Biochemist: The target is a glutaredoxin domain-containing protein from Peptoniphilus: MIKLFISSLCPDCPAALDYVKKHGIKVQIIDITSSMKALKFYLKYRDRHPYFKSIKREGKVGVPLFMIDNGRRFYTLEEFSRL

The starting binder is a nanobody: QVQLQESGGGLVQAGGSLRLSCAASGSISRFNLMGWYRQAPGKEREFVAGIFRGGGAGYADSVKGRFTISRDNAKNTVYLQMNSLKPEDTAVYYCAVYDYDPDGGIIDVSQILVYWGQGTQVTVSS

Modelled complex:
């Protein structure tokens, strides 16, 4: 199962949304700026998973982000598009 | 449901500027991405720029630094300021709206509704 985290405030997120819609990628989209529930779900991973170490150090939110199987793997849009 | 009206296309010399506008009418949610796509003869339609209602704006690499997208949320209108135009920018430019309702913050991508304008021709002569 693929989840795509986005934010409506994120400049890189329009391209990610276009990519999944254009290529018919079966994903669940989580807009972290749409509700507190969506934000808390994302933060569960962002606060704890080693993938986010450099993202947190740089003060970035970390979206857009593809998550496979609830945290087994993470990909940026660039990395995901190469698969 | 949602109707899109584009304006601002035309013929311009290389290095020139154009400003495209697209007004959306009808019922759209507060969670939408408005954007511009273009299609040159013999090519597939490609993403140019998009902007969420919240202000997040993104661009294709080929137009970064030359094009600026903006929107007026009160008028549901998106604008594309195109500067330093090149012959490669010649295409039909389409306005698009991706409309989604993130009920509970999670949506299936198939639930995103997409609306297209009729297109406006931009021709950049060398």
């Amino acid at each position: 199962m693929i989840k795509l985290f986005i934010s409506s405030l994120c400049p890189d997120c329009p391209a990610a949304l276009d990519y999944v819609k254009k290529h018919g990628i079966k994903v669940q989209i989580i807009d972290i700026t749409s509700s507190m529930k969506a934000l808390k779900f994302y933060l569960k991973y962002r606060d704890r998973h080693p993938y986010f170490k450099s993202i947190k150090r740089e003060g970035k939110v970390g979206v857009p982000l593809f998550m496979i199987d609830n945290g087994r793997r993470f990909y940026t849009l660039e990395e995901f598009s190469r698969l | 449901q949602v109707q899109l009206q584009e304006s601002g296309g035309g013929l311009v010399q290389a290095g020139g500027s154009l400003r495209l506008s697209c007004a959306a009418s009808g019922s759209i949610s507060r969670f939408n991405l408005m954007g511009w796509y273009r299609q040159a003869p013999g090519k597939e339609r490609e993403f140019v720029a998009g902007i969420f209602r919240g202000g997040g704006a993104g661009y294709a690499d080929s137009v970064k630094g030359r094009f600026t997208i903006s929107r007026d949320n009160a008028k549901n209108t998106v604008y594309l300021q195109m500067n330093s135009l090149k012959p490669e920018d010649t295409a039909v430019y389409y306005c698009a709206v991706y409309d989604y309702d993130p009920d509970g913050g999670i949506i299936d991508v198939s639930q995103i509704l997409v609306y297209w304008g009729q297109g406006t021709q931009v021709t950049v002569s060398s």

Where do they meet?

Structural biologist: The nanobody covers the target's Ser8 to Pro11 loop, the helix carrying Pro14, Leu17, Asp18 and Lys21, and the strand around Ile29. Its CDR2 meets the loop, CDR3 pairs with the strand, and all three CDRs join the framework against the helix. Numbering is sequential along each chain, without an antibody scheme. All structures and binding effects here are computed, not measured.

Biochemist: Each step builds on the best design so far, the template. What does Ile107 to Val do in CDR3?

Structural biologist: Ile107 rests against target Ile29, and their backbones share a hydrogen bond. The substitution is predicted to improve binding and enters the template. Valine keeps the bond but loses the packing. The benefit may be indirect, since binder Gly55 now bonds to target Ser8 and binder Tyr100 reaches target Leu17.

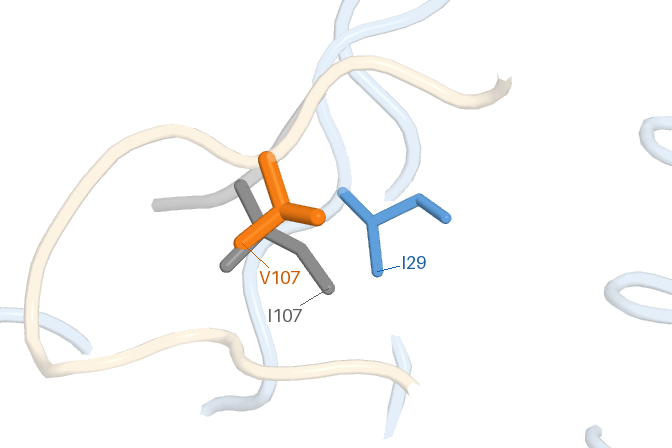
Ile107 to Val beside target Ile29, with the old side chain gray, the new one orange and the target blue. The close-ups each come from a single predicted structure, whose polar contacts are dashed; the discussion ignores those that don't recur across predictions.

Biochemist: And Gly56 to Phe in CDR2?

Structural biologist: Gly56 makes a backbone hydrogen bond with target Ser8. Predicted affinity decreases sharply. Phenylalanine reaches target Leu9, but binder residues 55 and 56 both lose their bonds to that serine. The close approach probably depends on glycine's small size or flexibility.

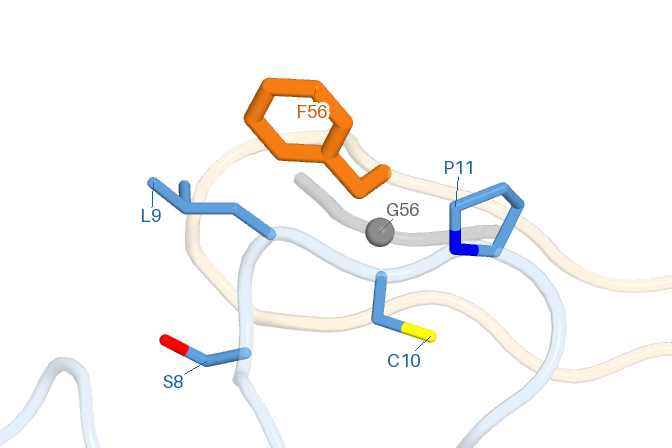
Gly56 to Phe, with target Ser8, Leu9, Cys10 and Pro11.

Biochemist: What about Tyr98 to Ser in CDR3?

Structural biologist: Tyr98 lies across target Leu17, Asp18 and Lys21, hydrogen-bonding to the aspartate. This step is predicted to impair binding. Serine makes no lasting contact, presumably being too short to reach the helix.

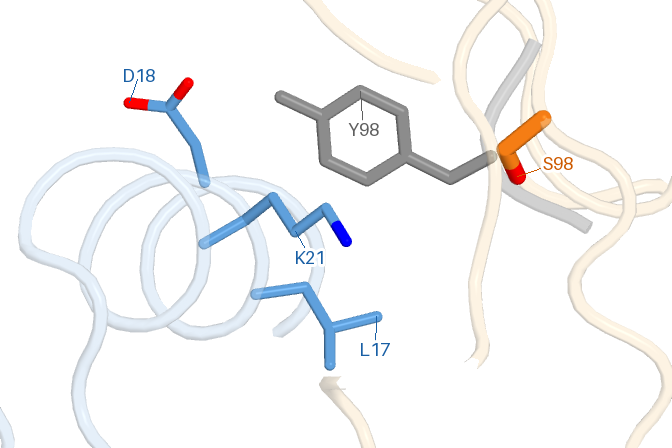
Tyr98 to Ser, with target Leu17, Asp18 and Lys21.

Biochemist: Further along that loop, how does Ile106 to His fare?

Structural biologist: Ile106 leans on target Gln28. Predicted affinity is about the same, so isoleucine stays. Histidine contacts target Ile30 instead, perhaps trading one strand contact for a comparable one.

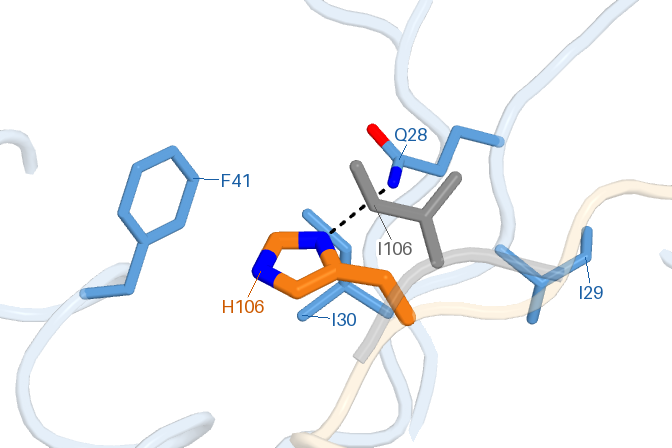
Ile106 to His, with target Gln28, Ile29, Ile30 and Phe41.

Biochemist: What happens with Tyr100 to Val, also in CDR3?

Structural biologist: Tyr100 touches target Ile6 and Leu17 and hydrogen-bonds to target Asp31. The predicted decrease in affinity is large. Valine only grazes the leucine, and seems unable to span the nonpolar and polar patches as tyrosine's ring and hydroxyl can.

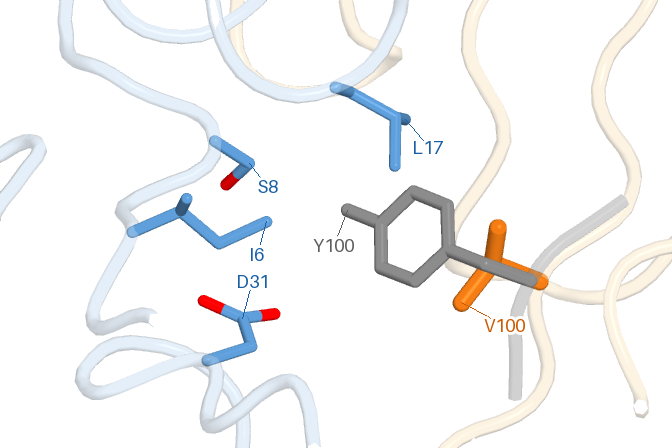
Tyr100 to Val, with target Ile6, Ser8, Leu17 and Asp31.

Biochemist: Suppose CDR2 takes Gly50 to Asn and Gly54 to Tyr together?

Structural biologist: Gly50 brushes target Pro14, and Gly54 brushes target Ser8 and Leu9. The pair is predicted to impair binding severely. The nanobody cannot be placed reliably, so its new contacts are unknown. Crowding or a distorted loop is plausible, but neither substitution can be singled out.

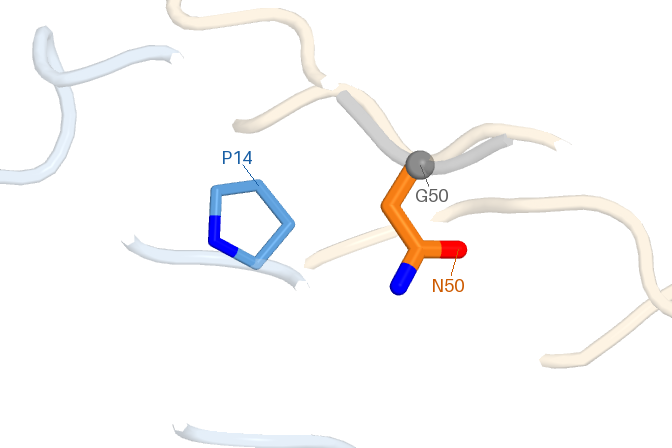
Gly50 to Asn, with target Pro14.

Biochemist: What of Leu33 to Ile in CDR1?

Structural biologist: Leu33 sits against target Pro14 and Leu17. Predicted affinity decreases. Isoleucine keeps both partners, but binder Tyr98 and Tyr100 lose contact with target Leu17. Branching nearer the backbone may disturb these neighbours.

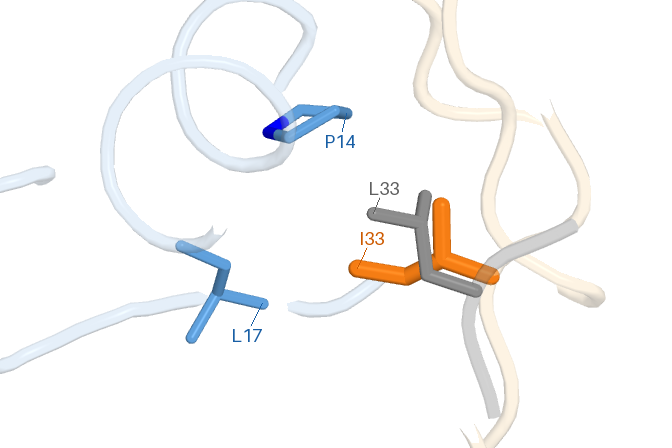
Leu33 to Ile, with target Pro14 and Leu17.

Biochemist: And Pro102 to Leu in CDR3?

Structural biologist: Pro102 contacts target Asp31. Predicted affinity increases greatly, and Leu102 joins the template. Leucine keeps that contact, while binder Gly105 gains a backbone bond with the same aspartate and binder Val107 settles against target Ile29. Removing proline's backbone constraint may let CDR3 follow the strand more closely.

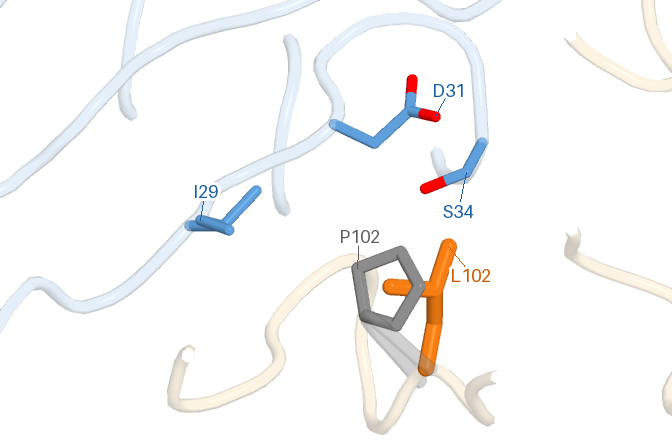
Pro102 to Leu, with target Ile29, Asp31 and Ser34.

Biochemist: Back in CDR1, what does Phe31 to Tyr do?

Structural biologist: In this template, Phe31 only skims target Ser34. Predicted binding is essentially unchanged, and phenylalanine stays. Tyrosine's contact is equally marginal, suggesting that its hydroxyl finds no useful partner.

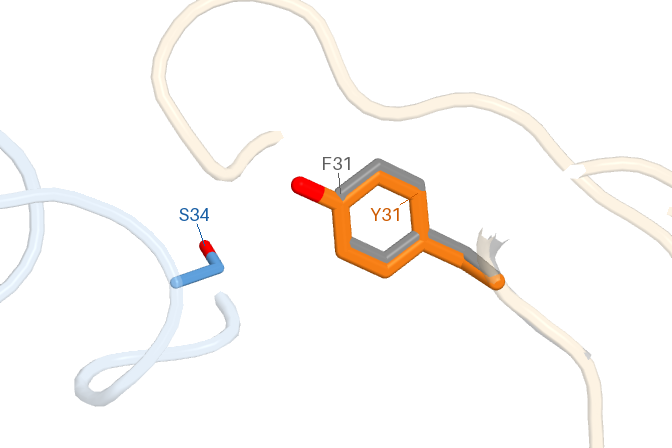
Phe31 to Tyr, with target Ser34.

Biochemist: How about Gln111 to Glu in CDR3?

Structural biologist: Gln111 has no persistent contact with the target. The step leaves predicted affinity about level and is not kept. Glutamate finds no partner either, so its charge probably lies too far away to matter.

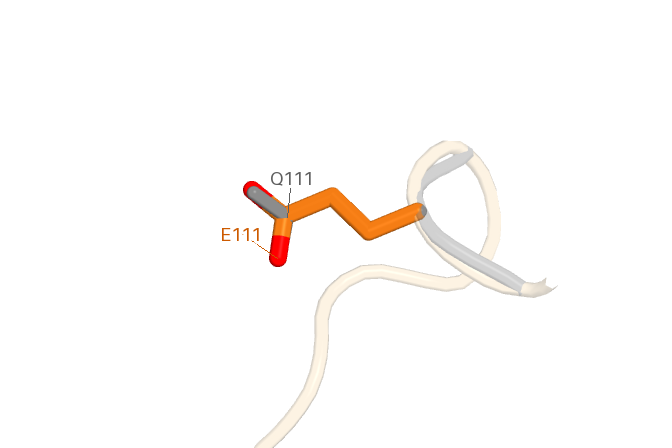
Gln111 to Glu, with no target residue near enough to show.

Biochemist: What follows from Gly104 to Glu with Val114 to Thr, both in CDR3?

Structural biologist: The Gly104 backbone hydrogen-bonds to target Ser35, and Val114 grazes target Lys21. Together they are predicted to improve binding, so both substitutions carry forward. Glu104 keeps the bond and adds contact with target Lys37, while Thr114 remains peripheral. Attraction between glutamate and lysine could contribute, though neither substitution is assessed alone.

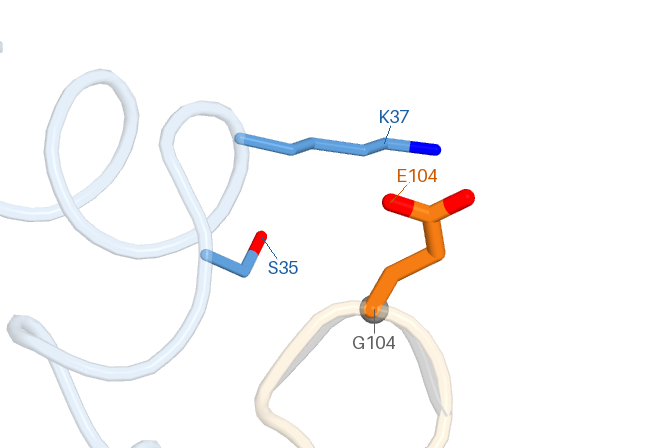
Gly104 to Glu, with target Ser35 and Lys37.

Biochemist: Returning to an earlier position, what about Tyr100 to Phe?

Structural biologist: By now Tyr100 makes only a glancing contact with target Leu17. Predicted affinity decreases steeply. Phenylalanine presses against that leucine, while binder Tyr98 loses its hold on target Leu17 and Asp18. The hydroxyl may help organize the neighbouring rings, which would fit valine's result too.

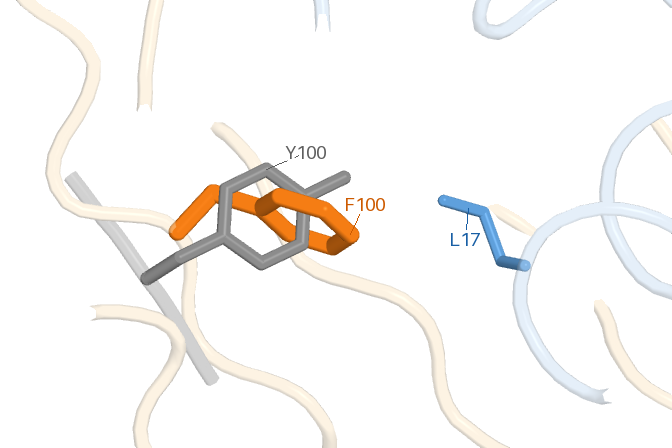
Tyr100 to Phe, with target Leu17.

Biochemist: And Leu102 to Gly?

Structural biologist: Leu102 rests on target Asp31. The substitution is predicted to impair binding. Glycine holds no contact, and binder Tyr98 lets go of target Asp18. Removing proline therefore seems only part of leucine's advantage: its side chain probably helps seat a loop that glycine leaves too mobile.

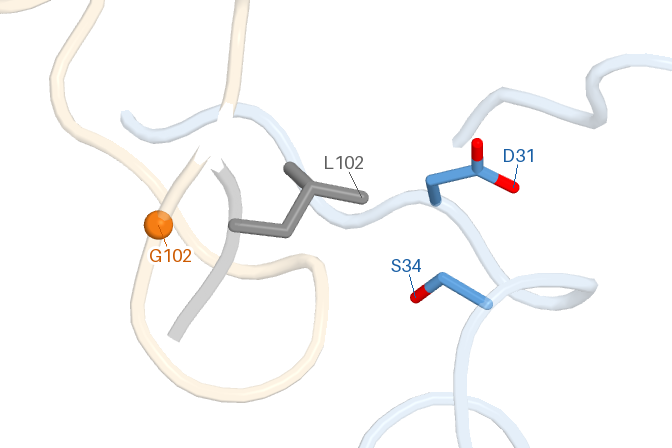
Leu102 to Gly, with target Asp31 and Ser34.

Biochemist: How does CDR2 respond to Ala57 to Val plus Gly58 to Leu?

Structural biologist: Both original residues lightly touch target Pro11 and Pro14. There is a large decrease in predicted affinity. Val57 remains marginal and Leu58 meets target Pro14 and Ala15, but framework Tyr37 and Phe47 lose their packing against target Asp18. The added bulk may wedge the surfaces apart, though each substitution's share is unknown.

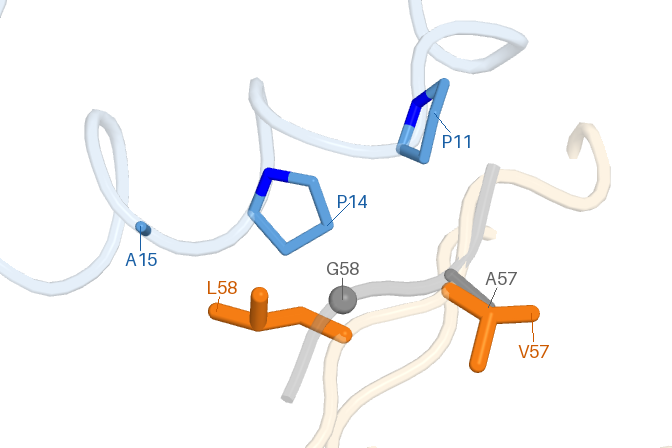
Ala57 to Val and Gly58 to Leu, with target Pro11, Pro14 and Ala15.

Biochemist: What does Ile112 to Leu do in CDR3?

Structural biologist: Ile112 lies against target Lys21 and hydrogen-bonds to it through its own backbone. This step is predicted to impair binding strongly. Leucine contacts target Ile29 instead, losing both lysine interactions. Since the two side chains are isomers, shape appears decisive.

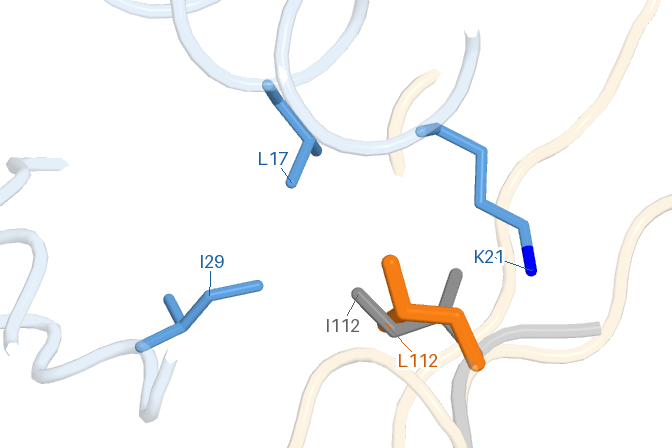
Ile112 to Leu, with target Leu17, Lys21 and Ile29.

Biochemist: And nearby Asp108 to Ser?

Structural biologist: Asp108 just skirts target Val27 and Gln28. Predicted affinity decreases. Serine sits similarly, and binder Val109 even regains a backbone bond to target Lys21, so the contacts do not explain the loss.

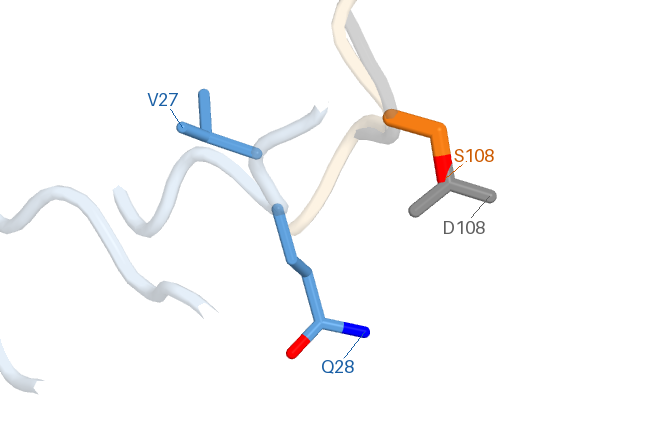
Asp108 to Ser, with target Val27 and Gln28.

Biochemist: What about Val109 to Glu with Ile112 to Tyr?

Structural biologist: Val109 nestles among target Lys21, Lys26, Val27 and Ile29, bonding to the Val27 backbone, while binder Ile112 holds target Lys21. The combination is predicted to impair binding greatly. No trustworthy arrangement of the complex emerges. A charge and a bulky ring may fit this partly nonpolar patch poorly, but their effects cannot be separated.

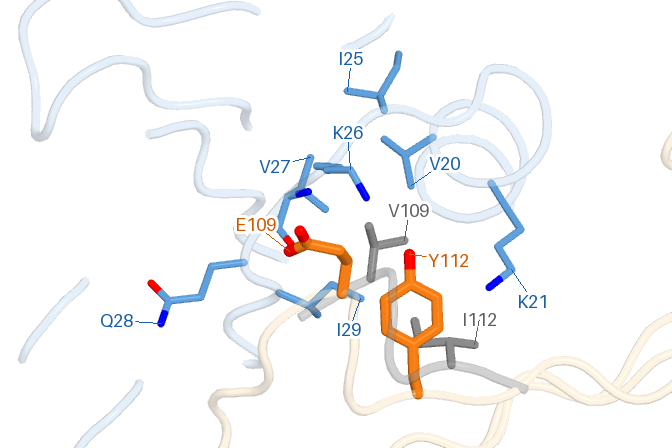
Val109 to Glu and Ile112 to Tyr, with target Val20, Lys21 and Ile25 through Ile29.

Biochemist: Which design comes out best overall?

Structural biologist: The one combining Ile107 to Val, Pro102 to Leu, Gly104 to Glu and Val114 to Thr: QVQLQESGGGLVQAGGSLRLSCAASGSISRFNLMGWYRQAPGKEREFVAGIFRGGGAGYADSVKGRFTISRDNAKNTVYLQMNSLKPEDTAVYYCAVYDYDLDEGIVDVSQILTYWGQGTQVTVSS

Its interface is modelled with confidence, and it is predicted to bind far better than the starting nanobody.

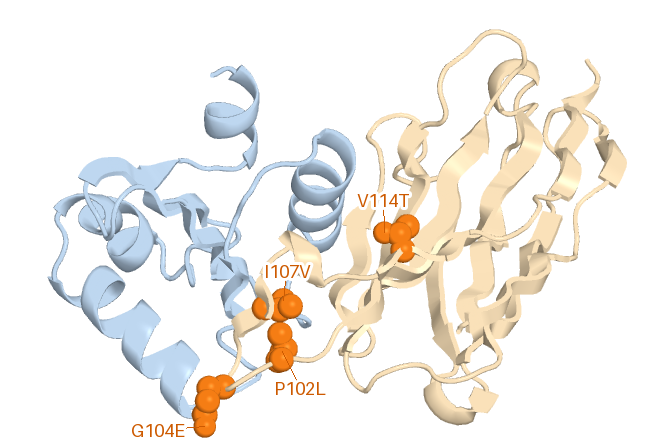
The final complex, with the target pale blue, the binder pale orange and the substituted side chains as orange spheres.

Biochemist: So what does this target want from a binder?

Structural biologist: The predictions favor a CDR3 that pairs its backbone with the target's, joining binder Gly105, Val107 and Val109 to target Asp31, Ile29 and Val27 respectively. Along that loop, they prefer leucine to proline or glycine at 102, valine to isoleucine at 107, and aspartate to serine at 108. Binder Glu104, beside target Lys37, is favored in combination with Thr114.

Against the target helix, the modelled interface relies on nonpolar binder Leu33 and Phe52 over target Pro14 and Leu17, hydrogen-bonding binder Tyr37 and Tyr98 at target Asp18, and binder Ile112 at target Lys21. Binder position 100 favors tyrosine, hydroxyl included, even where its direct contact is slight.

The predictions argue against adding bulk to the glycine-rich CDR2, shortening Tyr98, exchanging leucine and isoleucine at 33 or 112, and combining a charge at 109 with a ring at 112. Binder positions 31, 106 and 111 tolerate the substitutions tried, with no predicted gain.